A tryptophan on a β-strand, flanked by a lysine-bearing strand and a loop containing two prolines, marked the binding site on the target, a bacterial toxin of the MqsR family from a type II toxin-antitoxin system.

Target sequence: MVSRESILMTDTPYYSLEKIKRLLRNSDTRIITRRDRQEAAALGYADDDEMVDRVSQVTLDEFKKKMPSEDMPGYWQDVYNSIEPDGTKIYIKLQIREESGVIISFKRK

Starting binder: EPQTVEEVEDEMQEWAIENYGLDPFIFKSEEDYEKFMKDYNKYKDKLDKAREREEREREEEEEEEEQ

All structures and binding outcomes here were predicted by computer, and none was measured.

The 67-residue minibinder laid its first helix along the target's Lys65 to Pro68, brought a connecting loop up to the target's Trp76, and set its second helix against the target loop from Ser69 to Gly74. Each mutant was made from, and compared with, the parent sequence, meaning the best binder up to that point.

Glu9Asp+Lys44Leu was disfavored by the calculation. In the first helix, Glu9 had lain against the target's Lys65 and Met67, forming a salt bridge to Lys65 and a hydrogen bond to Tyr91. In the second, Lys44 had hydrogen-bonded to the backbone of the target's Glu70. Aspartate has less reach and leucine has no polar tip, so either could have been responsible. The mutant could not be placed reliably.

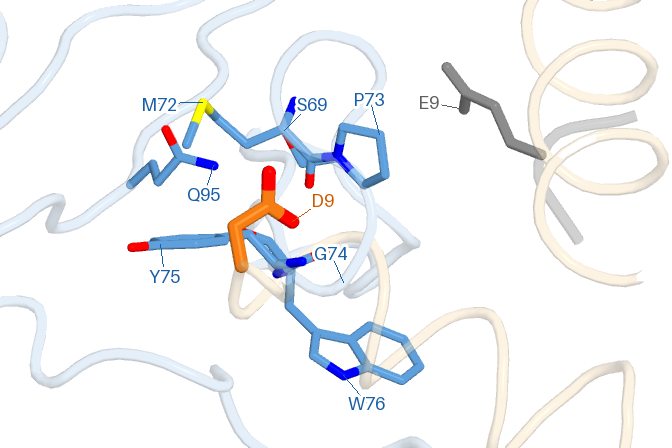
Glu9Asp overlaid on the parent's pose with the target's Met72 to Trp76, the old side chain in gray, the new one in orange and target residues in blue. In every panel, a dashed line is a polar contact in that particular model; the discussion ignores those that don't recur across predictions.

Ile17Val left the prediction about level, and the parent sequence stayed. Ile17, in the first helix, had rested on the target's Trp76. Valine keeps the branched, nonpolar character with one carbon fewer, but its contacts were uncertain because the pose was poorly defined.

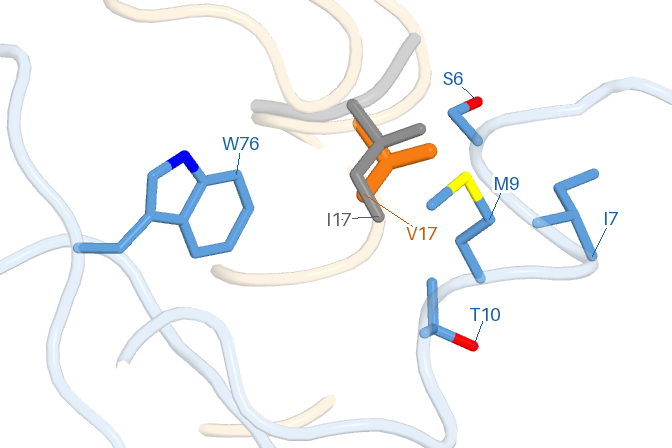
Ile17Val with the target's Met9, Thr10 and Trp76.

The calculation disfavored Glu6Lys. Early in the first helix, Glu6 had used its backbone to hydrogen-bond to the target's Lys65. No dependable pose emerged, though a positive side chain would plausibly be repelled by that lysine.

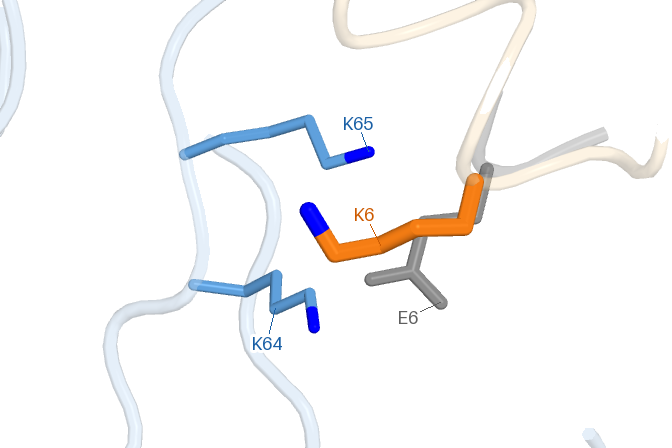
Glu6Lys overlaid on the parent's pose, with the target's Lys64 and Lys65.

Glu6Trp was disfavored too, and its placement was equally unclear. Tryptophan could in principle make the same backbone bond and adds no positive charge. What it shared with lysine was the loss of the acid, which may have mattered beside the target's Lys65.

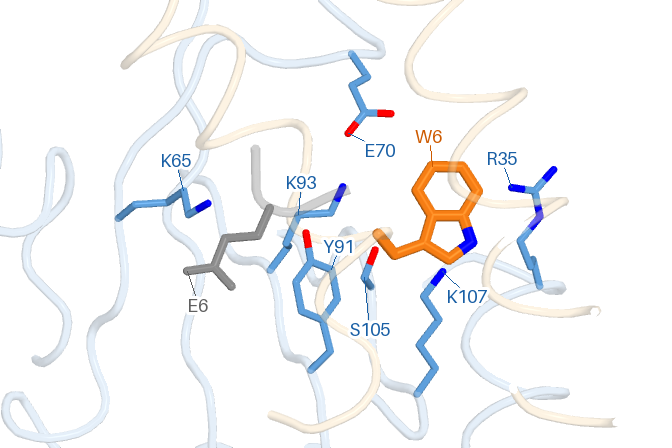
Glu6Trp overlaid on the parent's pose, with target residues including Lys65, Tyr91 and Lys93.

Gln13Ser+Asp48Glu was favored and became the parent sequence. In the first helix, Ser13 kept the hydrogen bond that Gln13 had made to the backbone of the target's Lys66, and it also settled against Met67. Position 48, in the second helix, had no lasting target contact with either acid. Meanwhile the binder's Leu22 lost its backbone bond to the target's Tyr14, and its Tyr40 no longer leaned on Ser69 and Glu70. A closer fit by the small serine was a possible explanation, but neither replacement was tested alone.

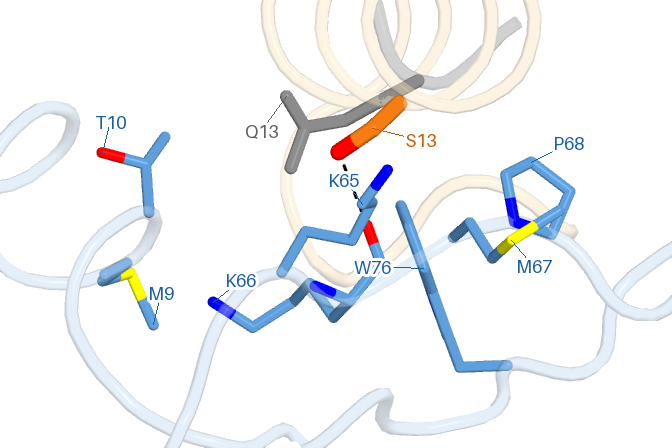
Gln13Ser with the target's Lys65, Lys66, Met67 and Pro68.

Ser13Arg+Phe25Met was strongly disfavored, with no trustworthy pose. Arginine put a long, positive side chain where serine had fitted against the target's Lys66 and Met67. In the binder's loop, methionine removed the ring that had covered the target's Gly74 and Trp76. Crowding, repulsion or lost aromatic contact could each have contributed.

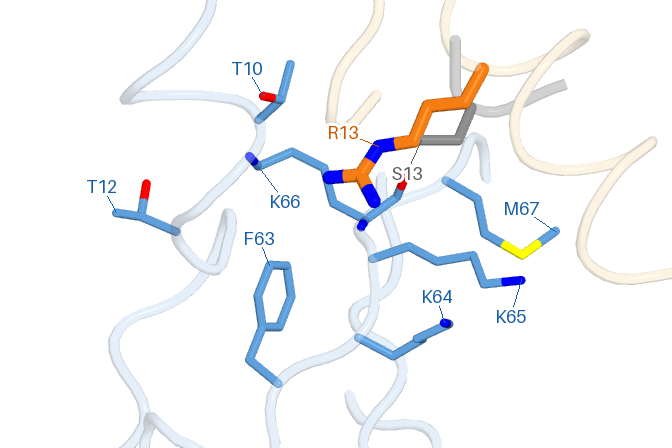
Ser13Arg overlaid on the parent's pose, with the target's Lys64 to Met67.

With Glu6Gln, the calculation came out against the mutant. In this parent sequence, Glu6 had a salt bridge to the target's Lys109 as well as its backbone bond to Lys65. The new pose was uncertain, but glutamine is nearly glutamate's shape without its charge, which pointed to the charge as the useful feature.

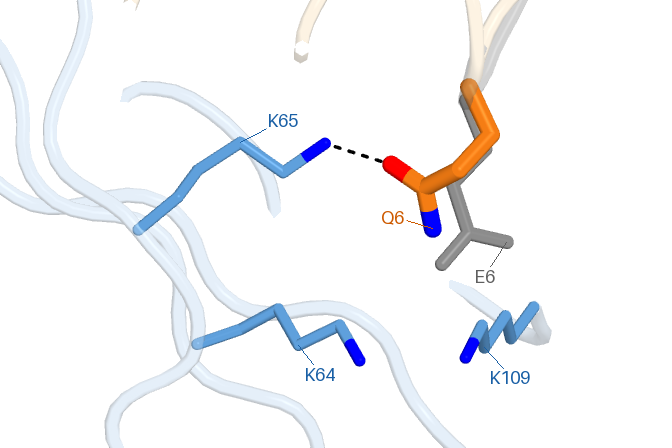
Glu6Gln with the target's Lys64, Lys65 and Lys109.

Glu9Asp on its own was heavily disfavored, and the binder's position became uncertain. Here the charge was kept and just one methylene was removed. Glutamate's length was probably needed to lie along the target's Met67 while reaching both Lys65 and Tyr91.

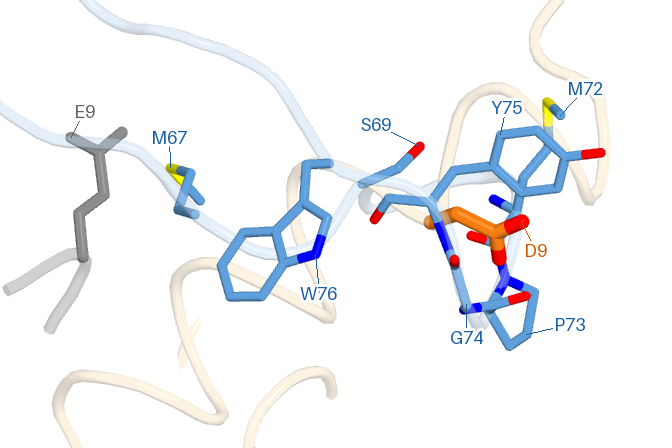
Glu9Asp overlaid on the parent's pose, with target residues including Met67, Tyr75 and Trp76.

Glu6Ile+Leu47Val was disfavored by a wide margin. Isoleucine could not maintain the salt bridge to the target's Lys109, and valine shortened a second-helix side chain that had rested against the target's Glu70. Both also branch at the β-carbon, which suits helices less well. The complex was too uncertain to read, and the two effects could not be separated.

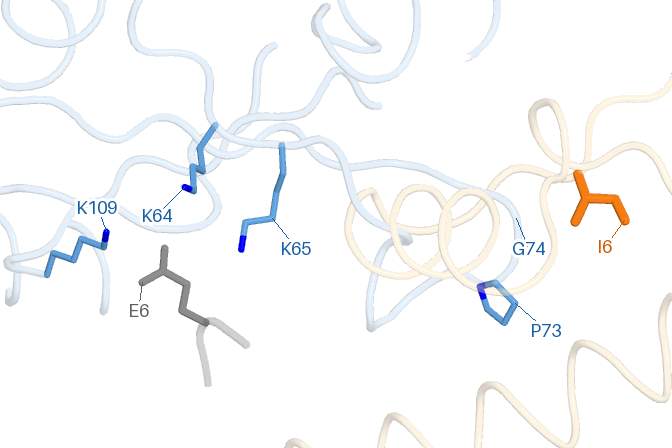
Glu6Ile overlaid on the parent's pose, with target residues including Lys65 and Lys109.

The calculation favored Leu22Ser, which was carried forward. Leu22, in the loop, had lain against the target's Lys66, whereas serine only grazed Tyr14. Next door, however, the binder's Asp23 gained a hydrogen bond from its backbone to the target's Trp76. The smaller residue may have let the loop settle into a position where its main chain could bond.

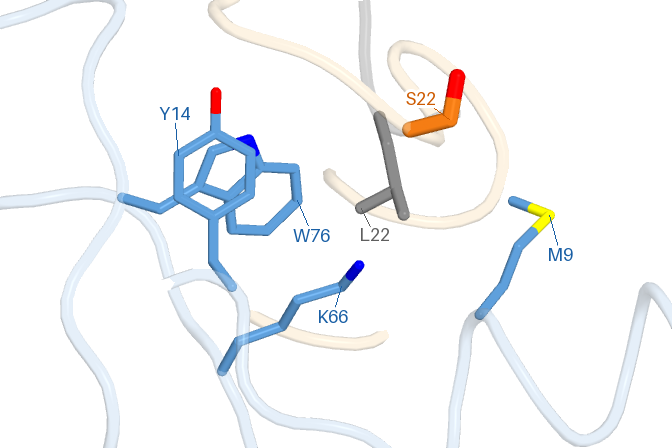
Leu22Ser with the target's Met9, Tyr14, Lys66 and Trp76.

Glu9Asp, made in the new parent sequence, was again strongly disfavored and gave no reliable pose. Glu9 by now rested against the target's Tyr91 in addition to bonding with it, and still contacted Lys65 and Met67. The change in the loop had evidently not made the shorter acid acceptable.

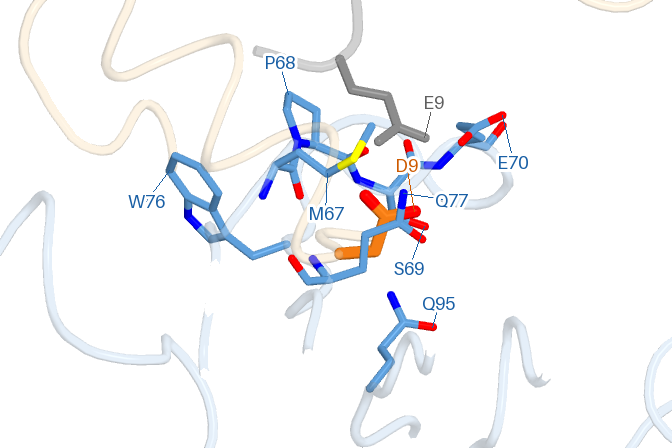
Glu9Asp overlaid on the parent's pose, with the target's Met67 to Glu70 and Trp76.

Glu9Asp+Glu63Gly was also sharply disfavored, leaving the complex ill defined. Glu63, near the end of the second helix, had made no persistent contact with the target. Glycine can loosen a helix, but shortening Glu9 had already been enough for a loss of this kind.

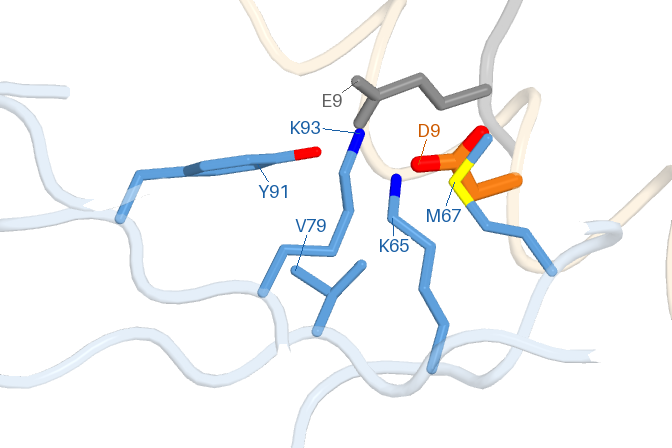
Glu9Asp overlaid on the parent's pose, with the target's Lys65, Met67, Tyr91 and Lys93.

For Glu9Tyr, the calculation was strongly unfavorable. Tyrosine has reach and can hydrogen-bond, but its bulky, neutral ring cannot form a salt bridge with the target's Lys65. Although no clear pose showed what happened, length without the acid appeared insufficient.

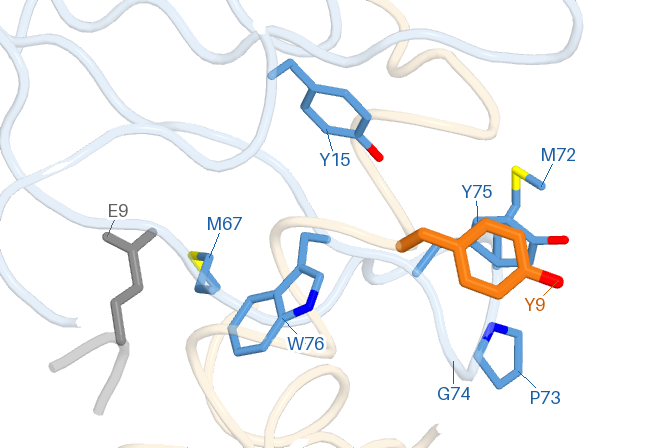
Glu9Tyr overlaid on the parent's pose, with target residues including Met67, Tyr75 and Trp76.

Glu9Lys was likewise heavily disfavored, with its placement unresolved. Lysine offered a flexible chain that might have lain along the target's Met67, but it reversed the charge facing Lys65. Together, the replacements at position 9 suggested a need for both glutamate's length and its negative charge.

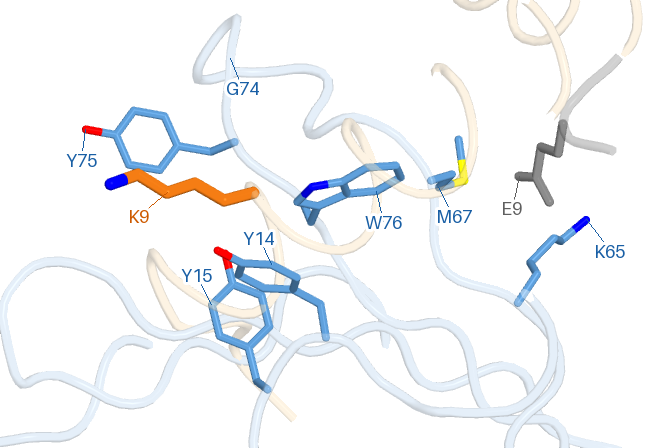
Glu9Lys overlaid on the parent's pose, with target residues including Lys65, Met67 and Trp76.

The calculation strongly disfavored Leu47Ile. Leu47 had rested against the target's Glu70, and isoleucine has the same size and a similar nonpolar character. That one contact hardly explained so large a loss, and the mutant's pose was unreliable. Branching closer to the backbone may have disturbed the fit or the second helix itself.

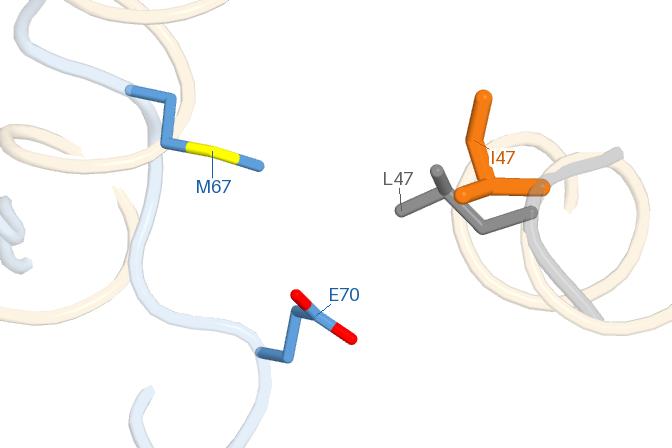
Leu47Ile overlaid on the parent's pose, with the target's Met67 and Glu70.

Glu6Asp+Asp23Gly was strongly favored and replaced the parent sequence. Asp6 kept the salt bridge to the target's Lys109 and restored the backbone bond to Lys65, which had lapsed in the Ser22 parent. Gly23 kept the backbone bond to the target's Trp76. Around it, the binder's Ser22 gained a backbone bond to Lys66, its Phe25 met Tyr75, and its Phe36 met Gly74. Glycine's flexibility may have let the loop seat more closely while the shorter acid suited the helix, but neither could be credited alone.

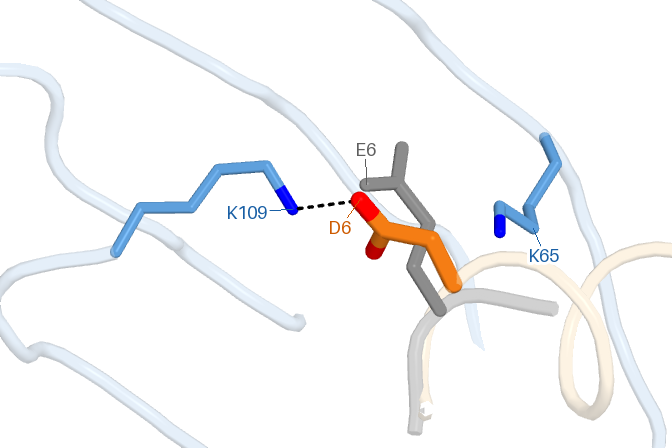
Glu6Asp with the target's Lys65 and Lys109.

This mutant was the best overall. It carried Glu6Asp+Gln13Ser+Leu22Ser+Asp23Gly+Asp48Glu, was predicted to bind far better than the starting binder, and had a confidently modelled interface.

Final binder: EPQTVDEVEDEMSEWAIENYGSGPFIFKSEEDYEKFMKDYNKYKDKLEKAREREEREREEEEEEEEQ

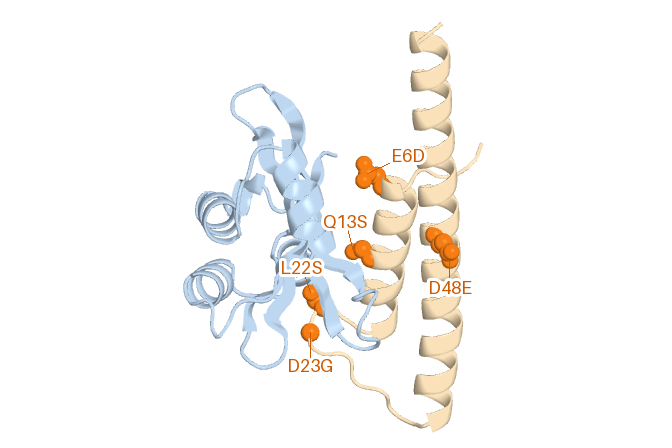
The final complex, with the target in pale blue, the binder in pale orange and side chains that differ from the start as orange spheres.

The predictions favored a binder whose first helix presented acids to the target's lysines. Position 9 called for glutamate, which spanned the target's Lys65, Met67 and Tyr91. Position 6 called for a negative charge near Lys109, with aspartate in the best design, while the binder's Asp10, never varied, also paired with Lys65. A small polar serine at position 13 fitted against the target's Lys66 backbone and Met67. In the loop, the favored design had small residues at 22 and 23, whose backbones bonded to the target's Lys66 and Trp76.

Nonpolar and aromatic side chains carried much of the rest, though few were tested singly. The binder's Met12, Ala16, Ile17 and Phe25 covered the surface formed by the target's Pro68 and Trp76, and its Phe27, Phe36, Met37 and Tyr40 gathered around Pro73 and Gly74. The binder's Lys44, Leu47 and Arg51 held the target's Glu70 by a hydrogen bond, a close fit and a salt bridge, respectively. The predictions argued against neutral or positive residues at 6 and 9, a shorter acid at 9, β-branching at 47, and arginine at 13 combined with loss of the ring at 25.